# Shaping an antibody against ComGG

A lysine projects from a loop of the competence protein ComGG of Bacillus subtilis, between a helix and a strand, and both chains of the starting antibody Fv meet it. ComGG is the target, and the Fv is the binder.

Target sequence: QYISRCMFEKETKELYIGENLLQNGVLLSIRHVLEERKGQEGTQQFLYGRVSYYIHDTSIKEQKEINLRVSTDSGTERTAQIVFDQKQKKLLRWTE

Starting binder: VH: QVQLVQSGAEVKKPGSSVKVSCKASGYTFSDYSISWVRQAPGQGLEYLGIISLPVGFTNYNEKFKGRVTITADKSTSTAYMELSSLRSEDTAVYYCARRDIDDDDDDDDIVVWGQGTMVTVSS VL: DVVMTQSPLSLPVTLGQPASISCRSSQSLLSSRGNTYLYWFQQRPGQSPRRLIYKVSNRDSGVPDRFSGSGSGTDFTLKISRVEAEDVGVYYCMQELKGPITFGQGTKLEIK

All structures and binding changes here are computed, and none is measured. Numbering runs sequentially along each chain and follows no antibody scheme. Binder residues are labelled heavy-chain or light-chain.

That lysine, target K38, pairs with heavy-chain D109 and lies against light-chain Y37 and E96. Nearby, the light chain covers target E35 to R37, while CDR-H2 rests on the strands carrying target Y54, H56 and N67.

## The strand face and the end of the helix

Round 1 combines heavy-chain P54Q with light-chain L97I. In silico, the pair should lower affinity relative to the starting design. Originally, the backbone of heavy-chain P54 hydrogen-bonds to target R69, and light-chain L97 rests against target E36. The variant has no reliable pose, so its contacts are unknown. Losing proline may loosen CDR-H2, or the branching of isoleucine may fit poorly, but the two effects cannot be separated. Neither substitution is kept.

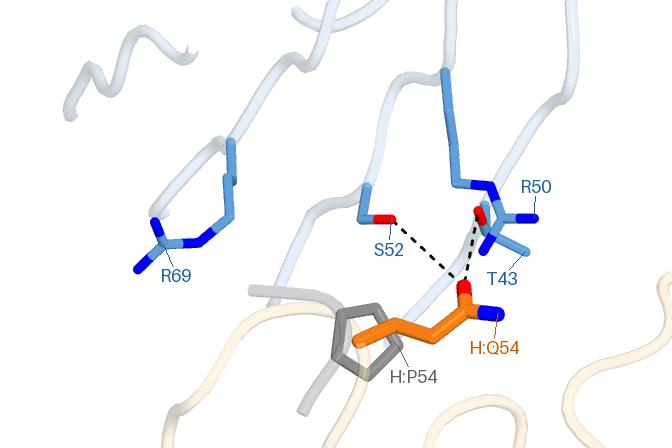
Heavy-chain P54Q near target T43, R50, S52 and R69, with the old side chain gray, the new one orange and target residues blue. Dashes in these pictures mark polar contacts in a single prediction; the text counts only contacts that most of the models share.

Round 2 puts light-chain R33Y on the binder, and predicted binding goes down against the starting design. The arginine lies along target E35 and R37, forming a salt bridge with the first despite sharing the charge of the second. With tyrosine, the complex cannot be placed with confidence. Losing the attraction to target E35 plausibly costs more than relieving the repulsion gains. The arginine stays.

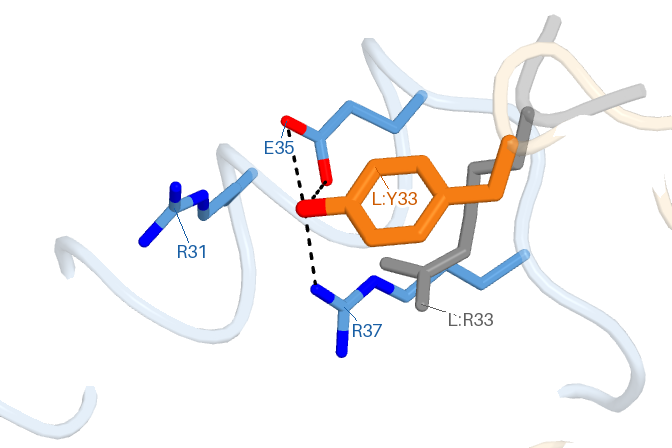
Light-chain R33Y beside target R31, E35 and R37.

## The central lysine and the CDR-H2 patch

Round 3 introduces heavy-chain D107W, and computed affinity holds about steady. The aspartate has no stable contact, whereas tryptophan leans on target K38. Elsewhere, heavy-chain D100 gains a salt bridge to that lysine, and heavy-chain I101 trades packing on target G42 for a backbone hydrogen bond with target T43. New contacts need not add up to a better design, and the substitution is dropped.

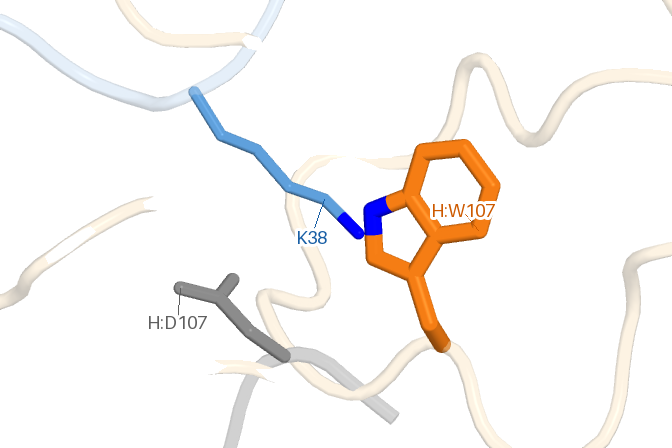
Heavy-chain D107W beside target K38, with the old binder laid onto the new pose.

In round 4, with heavy-chain F57H in place, the modelled binder appears to outbind the starting design. Phenylalanine packs against target Y54, H56 and N67. Histidine keeps those neighbours and adds a hydrogen bond to target H56. The patch is partly aromatic and partly polar, so a compact ring with nitrogen atoms probably suits it better than a hydrocarbon ring. This variant becomes the best design so far.

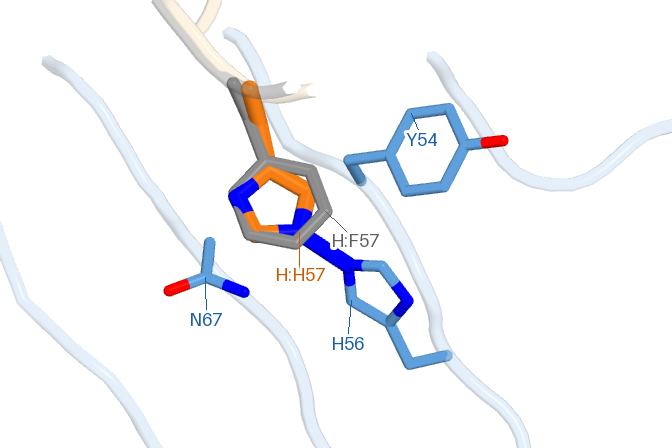
Heavy-chain F57H among target Y54, H56 and N67.

Round 5 pairs heavy-chain V55I and H57Y, and the direction of predicted binding is steeply downward. Beforehand, the valine nestles against target S52, Y53, Y54 and N67, its backbone bonded to target R69, while the histidine bonds to target H56. No trustworthy pose emerges afterwards. Both replacements are larger, which suggests crowding against the strands, though either could be responsible. Both are discarded.

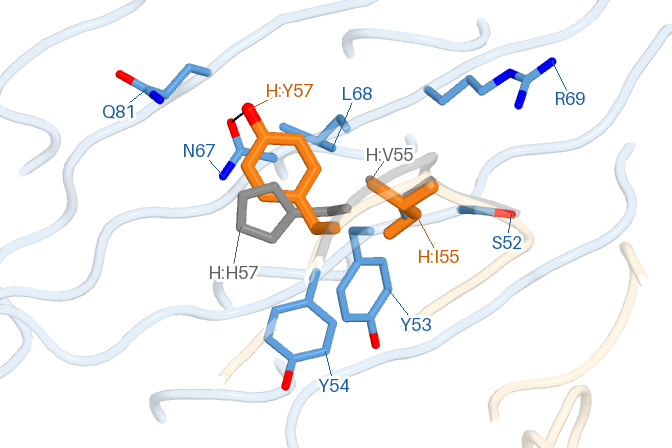
Heavy-chain V55I and H57Y with target S52, Y53, Y54, N67, L68 and R69.

## CDR-H3 and CDR-L1 around the charged loop

Round 6 brings heavy-chain D102P and D104E, which together seem to help predicted binding slightly. Neither aspartate has a lasting partner on the target. The proline backbone now hydrogen-bonds to target R37, and the glutamate forms a salt bridge with target R31. Proline may restrain the loop, while the extra methylene of glutamate may bring the same charge within reach of an arginine. Both are carried forward.

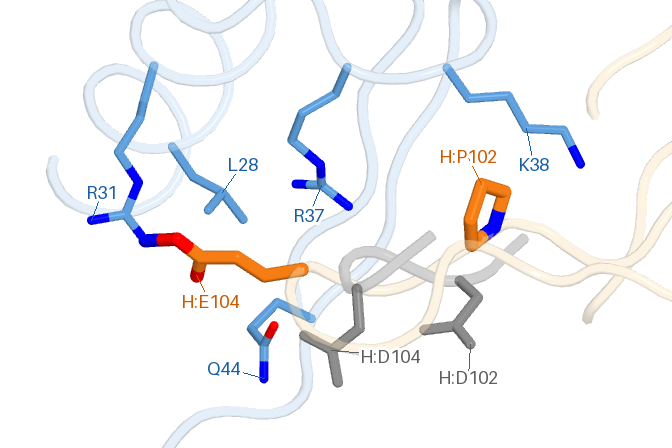
Heavy-chain D102P and D104E with target L28, R31, R37, K38 and Q44.

Round 7 combines heavy-chain H57Q and I101S with light-chain S31Y. By computation, the set should raise affinity slightly over the best design so far. The histidine, by now touching only target N67, gives way to a glutamine that lies against target Y54, H56 and N67 and hydrogen-bonds to that H56. Heavy-chain S101 gives up the isoleucine's packing on target E41, G42 and T43. Where light-chain S31 simply rests on target E36, tyrosine also covers target R37 and bonds to the target backbone from E35 to K38. The small net gain may hide opposing effects, and all three substitutions are kept.

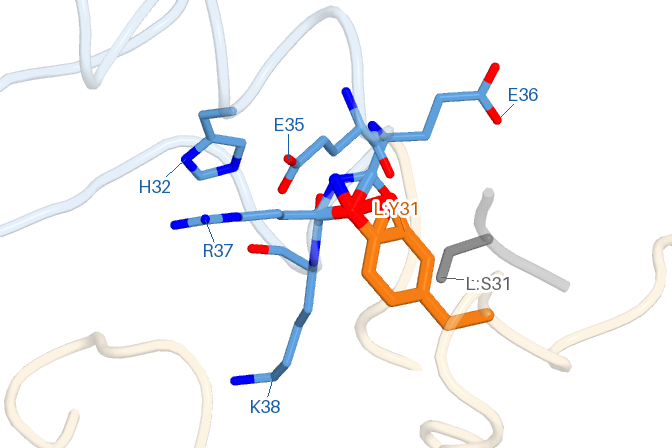
Light-chain S31Y beside target H32 and E35 to K38.

In round 8, with heavy-chain L53Y and light-chain Y37Q in place, the binder is predicted to underperform the best design so far by a wide margin. The leucine only grazes target R69, while light-chain Y37 lies against target K38. The variant's pose is too uncertain to read. An aromatic face makes a good support for a lysine, so its removal is a plausible cause, but added bulk in CDR-H2 could also matter. Neither change survives.

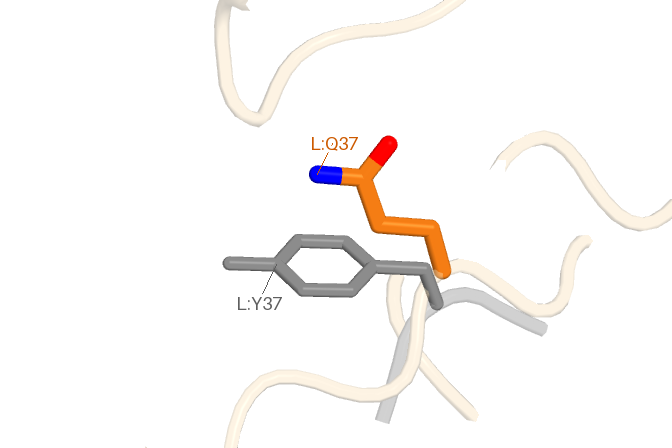
Light-chain Y37Q, with the old binder laid onto the new pose and no target residue close enough to be drawn.

Round 9 makes light-chain Y31G, and predicted binding moves upward. The tyrosine's hydrogen bonds to the target backbone disappear, as does its packing on target R37, and glycine merely brushes target E36. These local losses do not explain the result. Other residues gain, however: light-chain S32 packs against target E35, light-chain Y39 hydrogen-bonds to target K38, and light-chain K98 forms a salt bridge with target E36. Removing the ring perhaps lets the light chain settle more favorably. Glycine is retained.

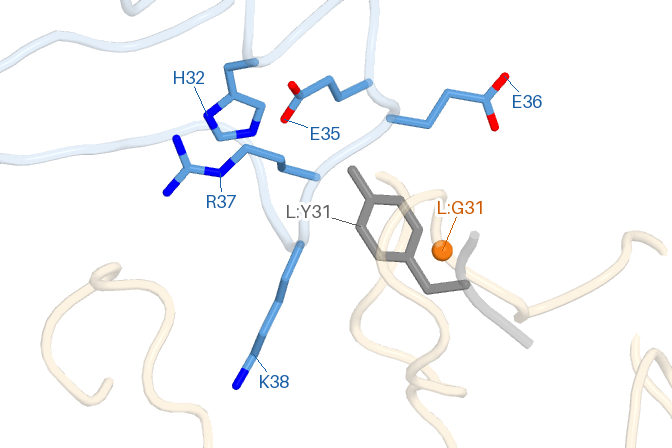
Light-chain Y31G beside target H32 and E35 to K38.

Round 10 applies heavy-chain P102D and E104D, and computed binding is probably down against the best design so far. The proline's packing on target E41 and G42 is replaced by a glancing contact with target K38. The glutamate, at this stage salt-bridged to target R37, becomes an aspartate with no steady partner. Heavy-chain R99 gains a salt bridge to target E41 but also approaches the like charge of target K38. Though uncertain, the result agrees with round 6, and the proline and glutamate stay.

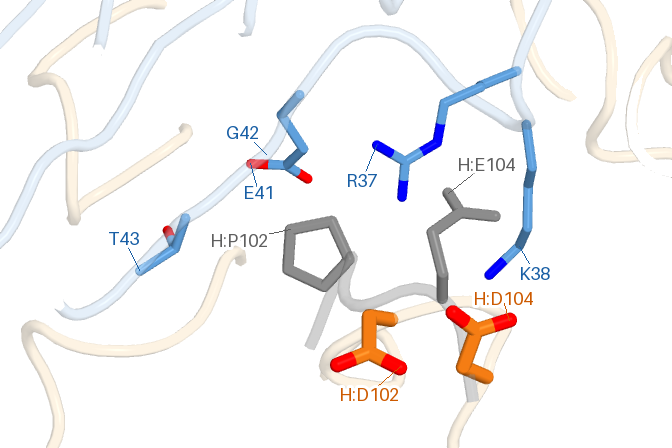
Heavy-chain P102D and E104D with target R37, K38, E41, G42 and T43.

## The strand edge and the surrounding loops

Round 11 introduces heavy-chain S101P and light-chain G99A, and modelled affinity rises. Neither old residue holds a steady contact. Proline now sits against target E41 and T43, alanine just reaches target Q40, and heavy-chain D103 gains a backbone hydrogen bond to target R37. Refilling the surface vacated in round 7 and stiffening CDR-H3 are reasonable explanations, although the alanine may contribute. Both are adopted.

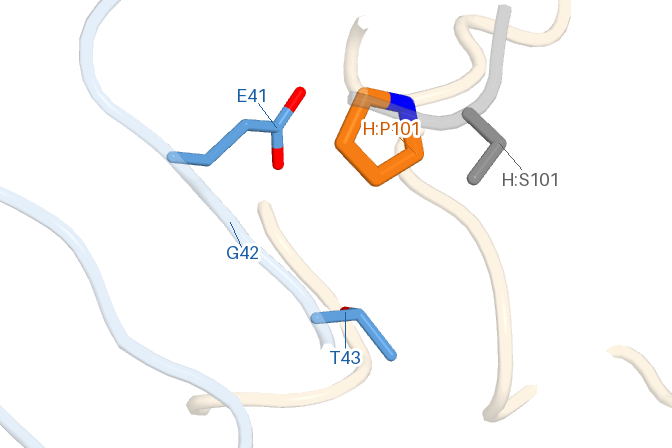
Heavy-chain S101P beside target E41, G42 and T43.

In round 12, with heavy-chain Q57F and P101D and light-chain R33N in place, the binder is expected to fall far short of the best design so far. The substitutions remove the glutamine that bonds to target H56 and N67, the proline resting on target E41 and T43, and the arginine lying along target E35 and R37. No dependable pose shows what replaces these contacts. An aspartate near target E41 could be repelled, but no single cause is isolated. All three are rejected.

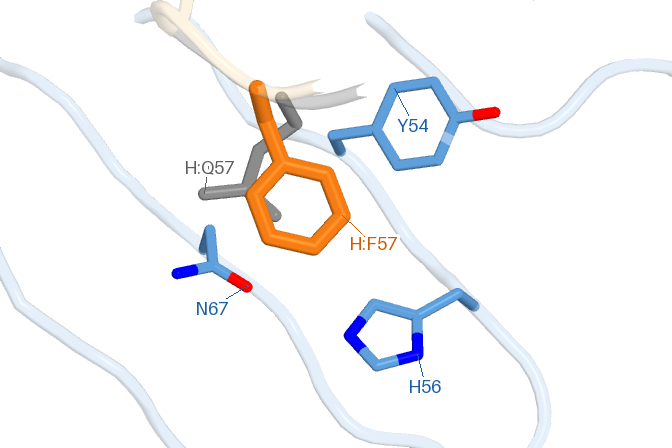
Heavy-chain Q57F among target Y54, H56 and N67.

Round 13 pairs heavy-chain D103T with light-chain K98R, and the predicted direction is upward. Threonine keeps the backbone hydrogen bond to target R37 and adds packing against target T43. The lysine has no stable contact at this point, whereas arginine forms a salt bridge with target E36. Heavy-chain E104 also regains its salt bridge to target R37. Less charge in an acidic CDR-H3 and a broader cationic group in CDR-L3 could each help, and both substitutions are kept.

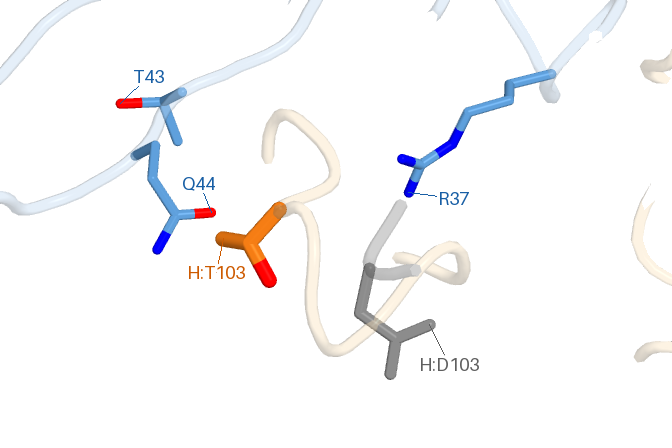
Heavy-chain D103T with target R37, T43 and Q44.

Round 14 tries heavy-chain T58Q and light-chain Y39W, which seem not to matter for predicted binding. Threonine and glutamine alike only skim target H56. Tryptophan packs against target K38 where tyrosine hardly reaches it, yet, as in round 3, a large ring added beside this lysine brings no clear benefit. Neither is kept.

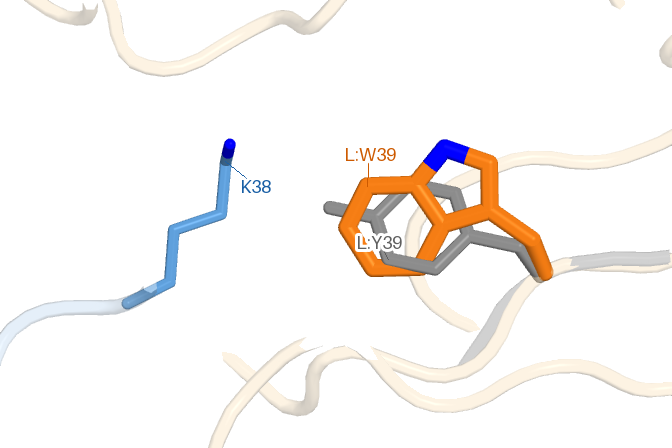
Light-chain Y39W beside target K38.

## The whole interface

The best design overall comes from round 13 and is predicted to bind far better than the start, with a confidently modelled interface. Its net substitutions are heavy-chain F57Q, I101P, D102P, D103T and D104E, and light-chain S31G, K98R and G99A.

Final binder: VH: QVQLVQSGAEVKKPGSSVKVSCKASGYTFSDYSISWVRQAPGQGLEYLGIISLPVGQTNYNEKFKGRVTITADKSTSTAYMELSSLRSEDTAVYYCARRDPPTEDDDDDIVVWGQGTMVTVSS VL: DVVMTQSPLSLPVTLGQPASISCRSSQSLLGSRGNTYLYWFQQRPGQSPRRLIYKVSNRDSGVPDRFSGSGSGTDFTLKISRVEAEDVGVYYCMQELRAPITFGQGTKLEIK

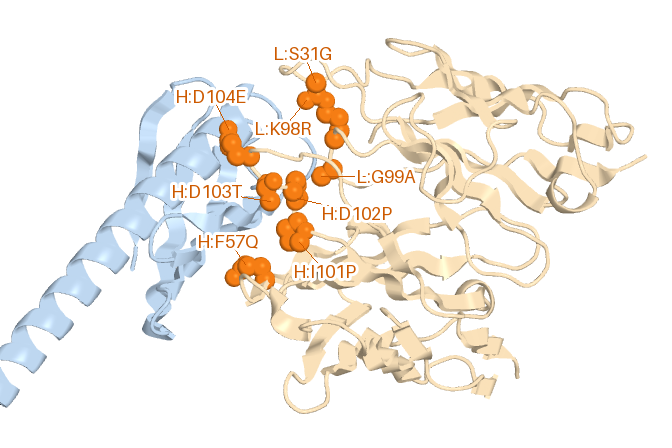
The whole final complex, with the target pale blue, the binder pale orange and side chains that differ from the start as orange spheres.

On the strands around target Y54, H56 and N67, the predictions favor valine at heavy-chain 55 and a compact hydrogen-bonding side chain, histidine or glutamine, at heavy-chain 57. Along target E41 to T43, they favor prolines at heavy-chain 101 and 102 and threonine at heavy-chain 103, followed by a glutamate long enough to reach target R31 and R37. Around target K38, the favored design retains light-chain Y37 for packing, with light-chain E96 and heavy-chain D109 supplying opposite charge. Near target E35 to R37, the predictions favor arginines at light-chain 33 and 98, and glycine over tyrosine at light-chain 31.

They argue against extra bulk in CDR-H2, aspartates at heavy-chain 101 to 104, and loss of light-chain R33 or Y37. Most of these preferences come from grouped substitutions, so the evidence is most direct at heavy-chain 57 and light-chain 31 and 33, where a single change shifts predicted binding.